A binder for this site on a phage tail protein from Lactobacillaceae had to solve two chemical problems at once. The target's helices and loops presented methionines and phenylalanines, which favor burial, close to acidic and hydroxyl-bearing side chains, which are costly to strip of water unless they find a polar partner.

Target sequence: MTVKKATDKFEFGGLQLDLKLTGSSVLNIEKRLGKSMMSLFMSADGGMKLPPLNEMLIVLQGANQTHGITDDKIIKAFDKYYEAGNVPMDLFSVLTDLFQESGFFGKTDSASKTTTESEPTLDSEPANTDSKL

The starting design, a helical minibinder of 94 residues: PSEEEVAQYLIRKMEASSARILALWKEVAQKKHGGDDTVDEAELERLRSEYLSYKDQTLRFIRKYHEPATLRRVKYAYNQLKSYFNLLILVINK

Modelled complex:
Amino acid sequence: MTVKKATDKFEFGGLQLDLKLTGSSVLNIEKRLGKSMMSLFMSADGGMKLPPLNEMLIVLQGANQTHGITDDKIIKAFDKYYEAGNVPMDLFSVLTDLFQESGFFGKTDSASKTTTESEPTLDSEPANTDSKL
Amino acid sequence: PSEEEVAQYLIRKMEASSARILALWKEVAQKKHGGDDTVDEAELERLRSEYLSYKDQTLRFIRKYHEPATLRRVKYAYNQLKSYFNLLILVINK
């Protein structure tokens, strides 16, 4: 990641989103969720849970830096996203990439991530309609 | 081998790896709840190596094959694997 932390471009149901987790975005997201972002993926018994769709959409809307993207627009965009052949697992994957890249929950060394080999960008752009990943 | 045969093999392997990632995730989460921060490092490294290998194999698959329904199925399995691995790392680092 550069010193300035580039946003993740994510085409979502016709919307062009710029995703970035900042301290303020996390605070706003947690306020709307009513719980910490760490608990979003954790069940009470210590297992992993897949978040309900509405929680994933709250995170997506809150992480987006593009102005004018309301909750209503996000909801309508999900309909288009789904009709294009995408499923909630695809959105889940985008969000977990975002969390990993942000370092908010701890620094994951990607020293083995030779930045050049990741240049195919397929994983970082699963929301691009042409990649389908 | 046919596109479908390659896809089925890759999907099966990624699903198996995802299941083991989930098992380790539950183990780590339960240990941390009990105050134990140790991690089975050998298993973690095996799962990391598998994830990187399947990521590479998925990228090659997408470059070589173009059947939309088959690509969707392979991408689903890969997105699940990636998501589970990302979450495993998050719980370890908390």

All structures and effects on binding described here were computed by prediction, and none was measured in a laboratory. Each candidate was made from the best design so far, the incumbent, and compared with it.

## Candidate 1: K75M

K75M was predicted to impair binding. In the binder's third helix, Lys75 had lain against target Lys132 and Leu133 and hydrogen-bonded to the backbone of Lys132. Methionine has similar length but no amino group to donate that bond, which may explain why the candidate could not be placed reliably on the target.

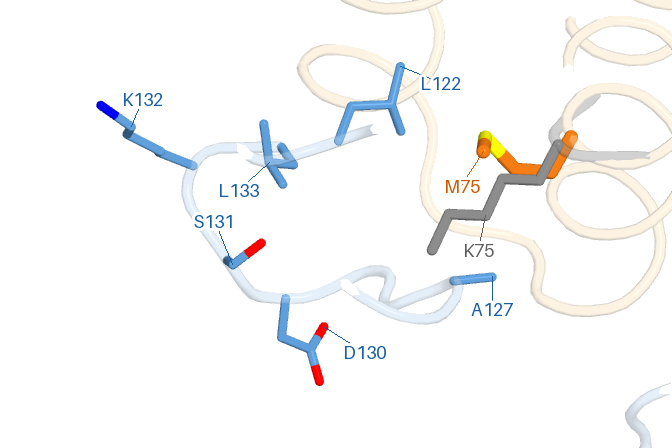
K75M, with the old side chain in gray, the new one in orange and target residues, including Lys132 and Leu133, in blue. Throughout, dashed lines are the polar contacts of just the one model drawn; only those that persist from model to model count as bonds in the text.

## Candidate 2: L90E

With L90E, the modelled interaction became much weaker. Binder Leu90, late in helix 3, had rested against target Phe99 and Phe105. No dependable arrangement emerged for the mutant, but a carboxylate would probably pay heavily for leaving water to sit against those rings.

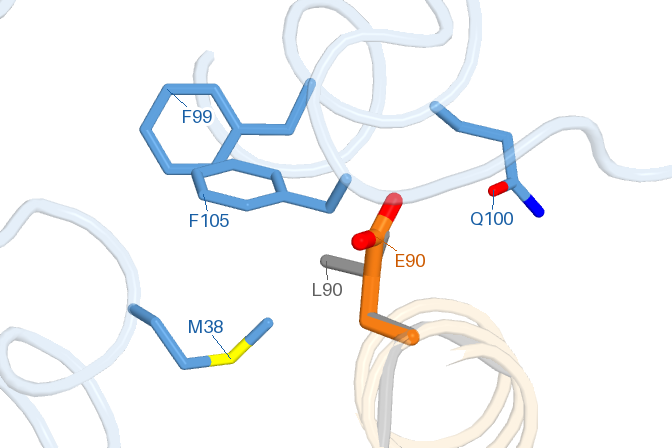
L90E, overlaid on the incumbent's pose, near target Met38, Phe99 and Phe105.

## Candidate 3: K75D+N86Q

K75D+N86Q gave a poorer predicted binder, of uncertain placement. Aspartate reversed the charge at binder position 75 and removed its donor to the target backbone. Glutamine lengthened the side chain at 86, where asparagine had hydrogen-bonded to target Thr96 and Asp97. Either mutation could have caused the decline.

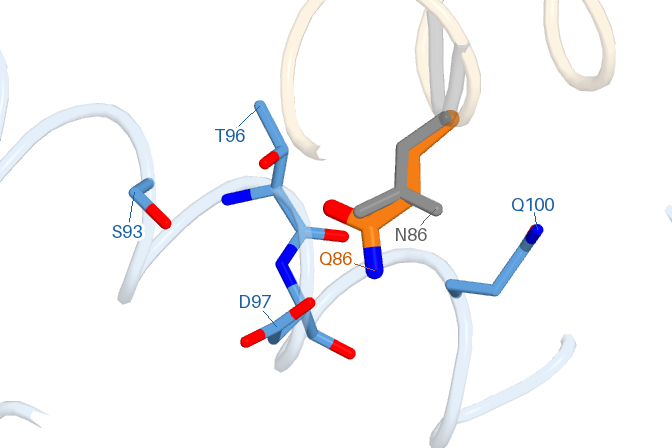
N86Q, superimposed on the incumbent's pose, beside target Thr96 and Asp97.

## Candidate 4: Y84M

Y84M left predicted binding about the same and was not retained. The binder shifted on the target, yet its new methionine in helix 3 touched target Met48 as the tyrosine had. This contact seemed to need nonpolar surface more than a ring or a hydroxyl.

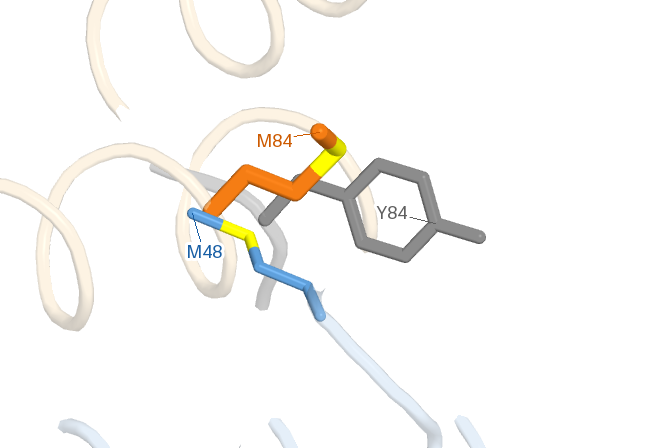
Y84M next to target Met48.

## Candidate 5: N79L

The predicted effect of N79L was negative. Asn79, in binder helix 3, had made a hydrogen bond to target Asp90 and contacted Ser93. Leucine is roughly the same size but offers a carboxylate no polar partner, a plausible reason why the complex became poorly defined.

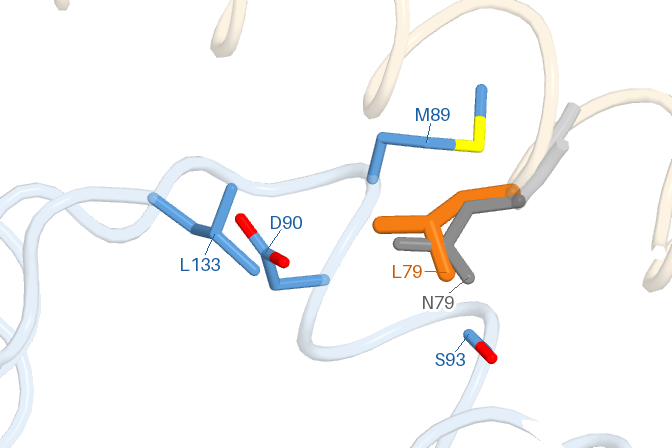
N79L with target Met89, Asp90 and Ser93.

## Candidate 6: L90Y

L90Y was predicted to diminish binding, so the starting design remained the incumbent. A ring might seem a natural match for target Phe99 and Phe105, but no trustworthy binding mode resulted. Together with the glutamate variant, this suggested that the patch preferred a compact, wholly nonpolar side chain.

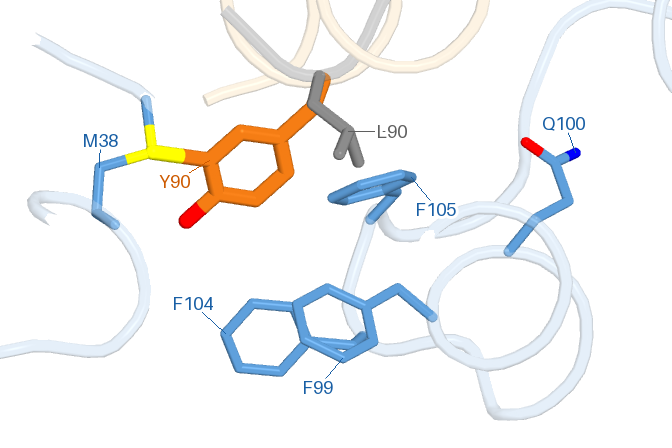
L90Y among target Met38, Phe99, Phe104 and Phe105.

## Candidate 7: I62F

I62F made a far better predicted binder and became the incumbent. In binder helix 2, isoleucine had reached only target Leu122, whereas phenylalanine covered Pro120, Thr121 and Leu122. Elsewhere, binder Lys55 gained a salt bridge to target Glu119, binder Arg72 met target Gly85, and binder Lys75 hydrogen-bonded to target Asn86. The broad ring probably gave the loop around Pro120 a better surface to settle on, helping other contacts to form.

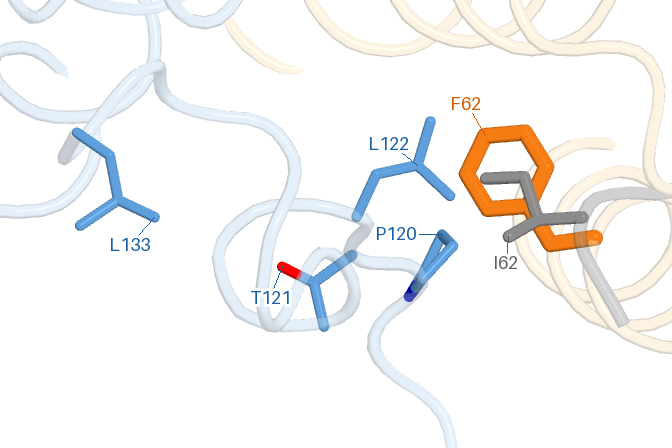
I62F alongside target Pro120, Thr121 and Leu122.

## Candidate 8: L22V+N79Q

L22V+N79Q was predicted to impair binding severely, and left the binder's position unresolved. Leu22 in its first helix had contacted target Met48, which the shorter valine might not reach. Glutamine kept the amide at binder position 79 but may have carried it out of register with target Asp90. The two effects could not be separated.

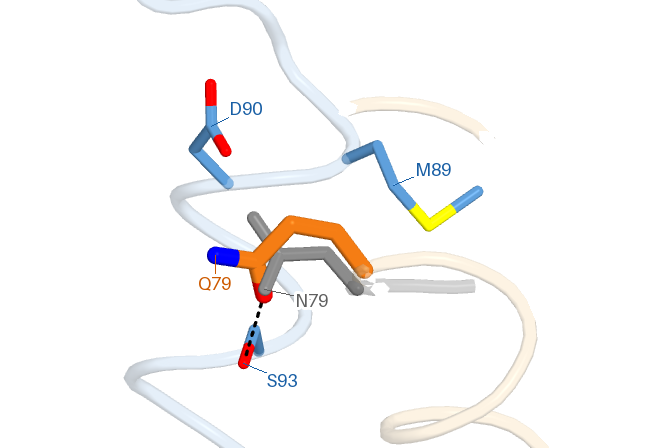
N79Q near target Met89, Asp90 and Ser93.

## Candidate 9: R63L

After R63L, the modelled interaction was essentially unchanged, and the incumbent stayed. Neither arginine nor leucine at this position in binder helix 2 made a persistent contact with the target, which was consistent with the charge mattering little.

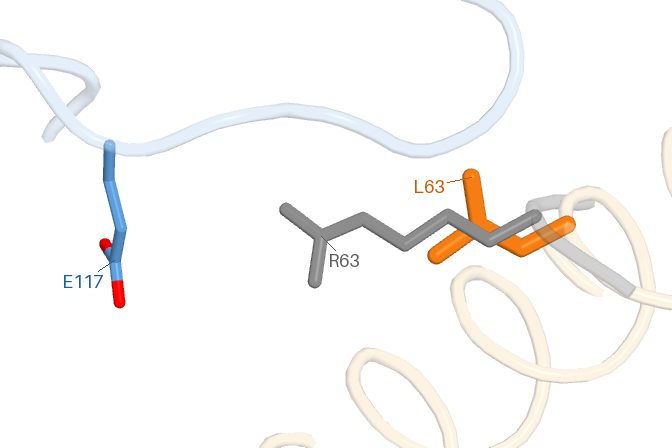
R63L shown with target Glu117.

## Candidate 10: R72F+Q80I

R72F+Q80I had a strongly negative predicted effect. In binder helix 3, Arg72 had hydrogen-bonded to the backbone of target Ala84 and Gly85, while Gln80 had leaned on target Met89. Phenylalanine cannot donate those bonds, and the branched isoleucine might fit differently against methionine. With both changed and no reliable complex, neither could be singled out.

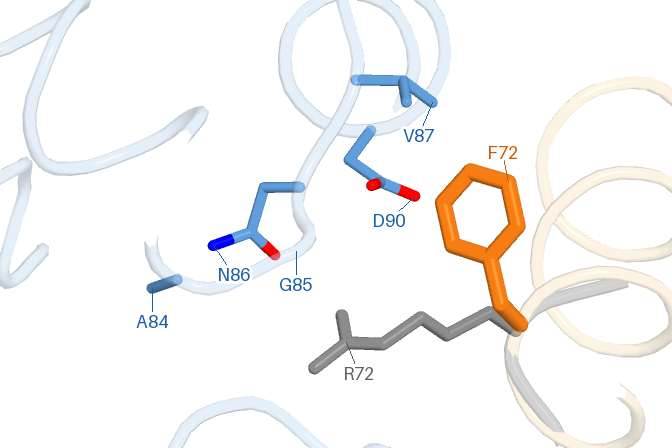
R72F, laid onto the incumbent's pose, by target Ala84, Gly85 and Asn86.

## Candidate 11: N79R

N79R produced a much poorer predicted binder. Arginine could in principle have replaced the asparagine's hydrogen bond to target Asp90 with a salt bridge, but no convincing arrangement appeared. As leucine had also fared badly, binder position 79 seemed to need a side chain both short and polar.

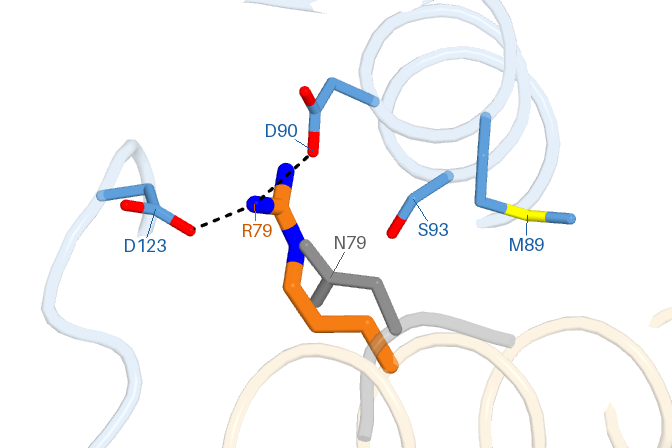
N79R with target Asp90, Ser93 and Asp123.

## Candidate 12: L22E

L22E was predicted to boost binding greatly, and it joined I62F in the incumbent. Like leucine, binder Glu22 lay against target Met48, but it also hydrogen-bonded to that residue's backbone. Glutamate's methylene groups can supply nonpolar contact while its carboxylate accepts a bond from an exposed loop amide. That combination apparently outweighed a lost contact between binder Phe85 and target Asp109.

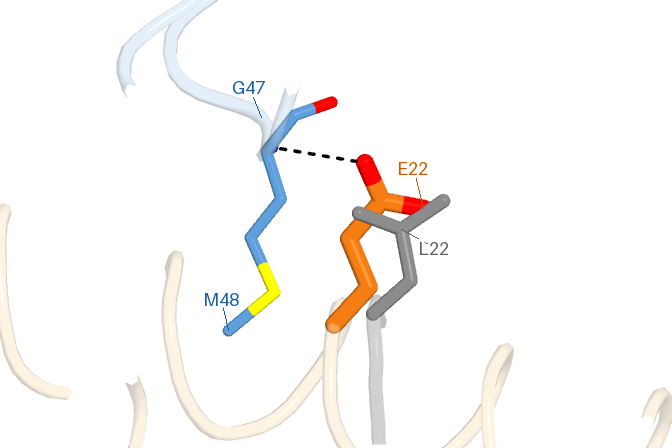
L22E beside target Gly47 and Met48.

## Candidate 13: Y78H+N86H

The pair Y78H+N86H weakened the modelled interaction. In binder helix 3, His78 still touched target Pro120 but lacked the tyrosine's hydrogen bond to Glu119. Binder Asn86 had hydrogen-bonded to target Thr96, Asp97 and Ser112, and histidine kept only the bond to Asp97. Binder Lys55 also stopped packing against target Glu119. The thinner polar network was a likely cause, though each mutation's share was unknown.

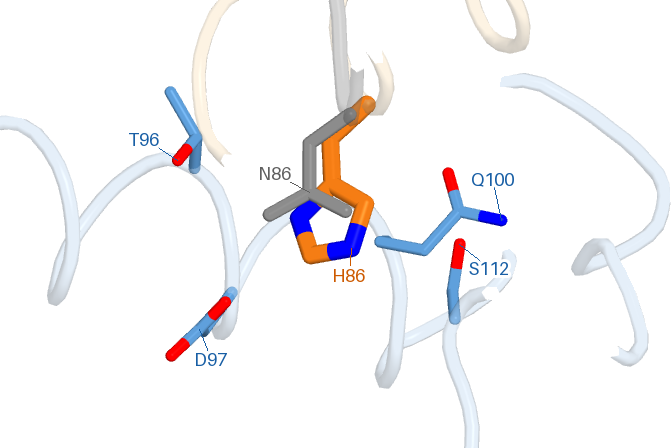
N86H amid target Thr96, Asp97, Gln100 and Ser112.

## Candidate 14: S83Q

S83Q was predicted to diminish binding sharply. Ser83, in the middle of binder helix 3, had nestled against target Phe92 and Thr96 and hydrogen-bonded to the threonine. Glutamine is also polar, but it was probably too long for so close an approach, and the candidate found no well-defined position.

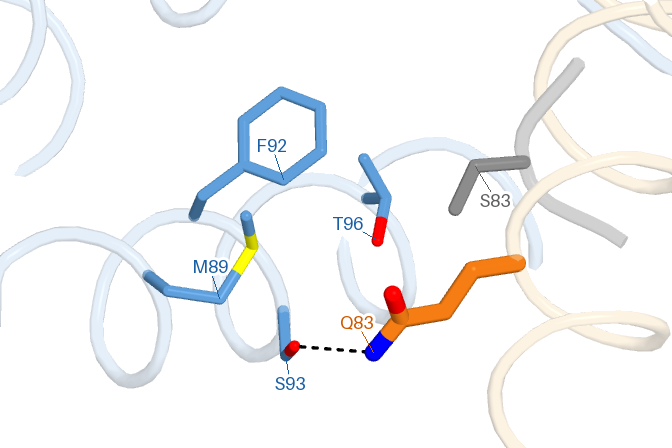
S83Q near target Phe92, Ser93 and Thr96.

## Candidate 15: F62L

F62L had a negative predicted effect, so phenylalanine stayed. The complex rearranged, and binder Leu62 met target Lys132 and Leu133 in place of the stretch from Pro120 to Leu122. Binder Lys75 and Tyr78 also picked up target Leu133, while binder Lys55 lost target Glu119 and Pro120. Neither leucine nor isoleucine had engaged that stretch as phenylalanine did, suggesting that the ring's size or flatness mattered beyond simple hydrophobicity.

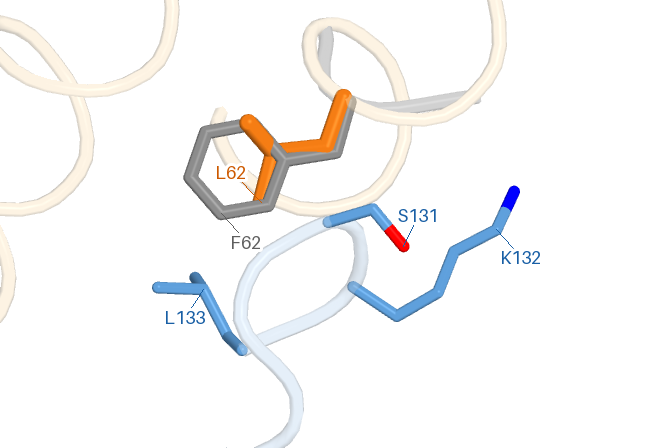
F62L, with the old binder laid onto the new pose, by target Ser131, Lys132 and Leu133.

## Candidate 16: W25F+K94Q

W25F+K94Q was predicted to improve binding, and both mutations were carried forward. In binder helix 1, Phe25 kept the tryptophan's contacts with target Met42, Gly47 and Met48 but gave up Gly46. Binder Lys26 gained a salt bridge to target Asp45, although binder Glu22 no longer packed against Met48. The binder's terminal residue 94 only grazed target Met38 and Phe105, before and after. The smaller ring may have let the target loop sit differently, but neither mutation was tried alone.

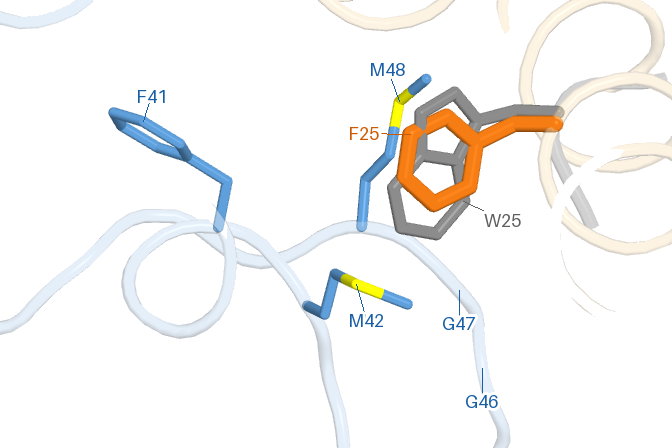
W25F with target Met42, Gly46, Gly47 and Met48.

## Candidate 17: S83L

The modelled interaction grew far weaker with S83L. Leucine reached target Phe41 and Phe92 but gave up the serine's hydrogen bond to Thr96, and the binder moved. New contacts appeared, including a hydrogen bond from binder Asn79 to target Ser93. However, binder Phe25, Lys26 and Leu52 lost their respective interactions with target Gly47, Asp45 and Ala111. Since both polar and nonpolar replacements had fared badly here, size was the likeliest problem.

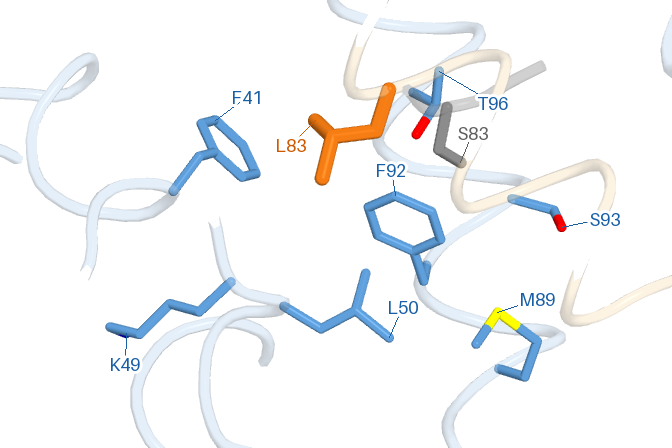
S83L among target Phe41, Phe92 and Thr96.

## Candidate 18: Y76R+I89L

Y76R+I89L yielded a far poorer predicted binder. In binder helix 3, Arg76 kept the tyrosine's contact with target Val87 and added a salt bridge to Asp90 and a hydrogen bond to the Gly85 backbone, but lost Met89. Binder Leu89 touched target Thr108, whereas isoleucine had met Gln100 and Asp109. Binder Ala29 and Gln30 gained contacts, while the hydrogen bonds from binder Glu22, Lys75 and Asn86 to target Met48, Asn86 and Thr96, respectively, disappeared. The new interactions apparently did not repay those displaced, though the loss could not be assigned to one mutation.

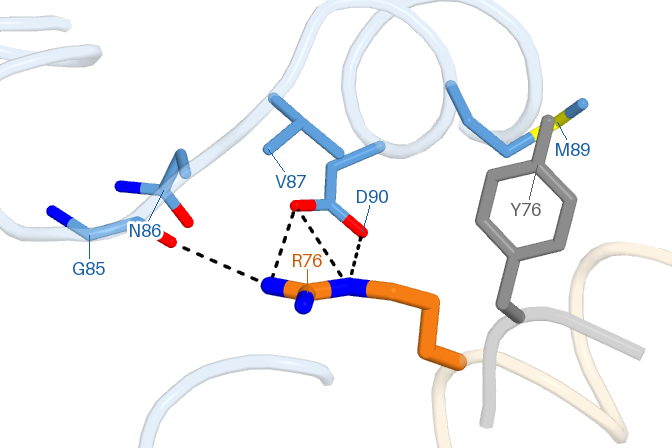
Y76R near target Gly85, Val87, Met89 and Asp90.

## The best design

Candidate 16, carrying L22E+W25F+I62F+K94Q, was the best overall. It was a far better predicted binder than the start, and its interface was modelled with confidence.

Its sequence: PSEEEVAQYLIRKMEASSARIEALFKEVAQKKHGGDDTVDEAELERLRSEYLSYKDQTLRFFRKYHEPATLRRVKYAYNQLKSYFNLLILVINQ

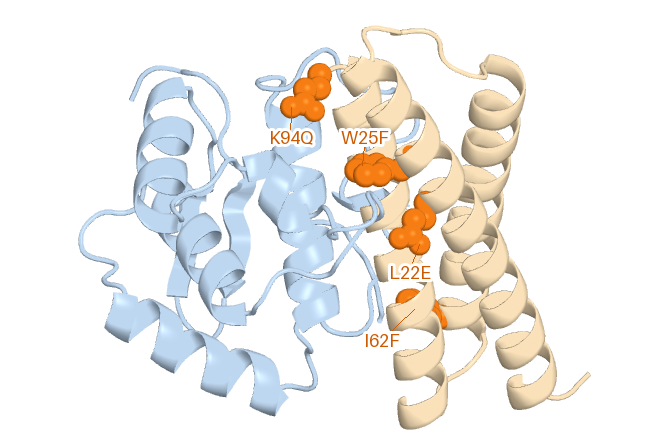
The whole final complex, with the target in pale blue, the binder in pale orange and the side chains that differ from the start as orange spheres.

## What the target wanted

The predictions favored a binder whose third helix matched the mixed chemistry of the target's helices. Binder Tyr76 covered target Val87 and Met89, binder Leu87 met target Phe41, Met48 and Phe92, and a compact nonpolar leucine at 90 suited target Met38, Phe99 and Phe105. Between these, short polar side chains were preferred: binder Asn79 for target Asp90 and binder Ser83 for target Thr96. Binder Lys75 and Lys82 paired with the target's acidic residues. Binder Asn86 supported a network of hydrogen bonds, although it was never varied alone.

The other helices engaged the target's loops. The predictions favored phenylalanine at binder position 62, against target Pro120 to Leu122, and glutamate at 22, bonded to the backbone of target Met48. Phenylalanine at binder position 25 was favored in company with K94Q, while positions 63 and 84 tolerated the one replacement tried at each.

The predictions argued against bulk at binder position 83, a longer or nonpolar residue at 79, an acid or a large polar ring at 90, an aliphatic residue at 62, and loss of the lysine at 75.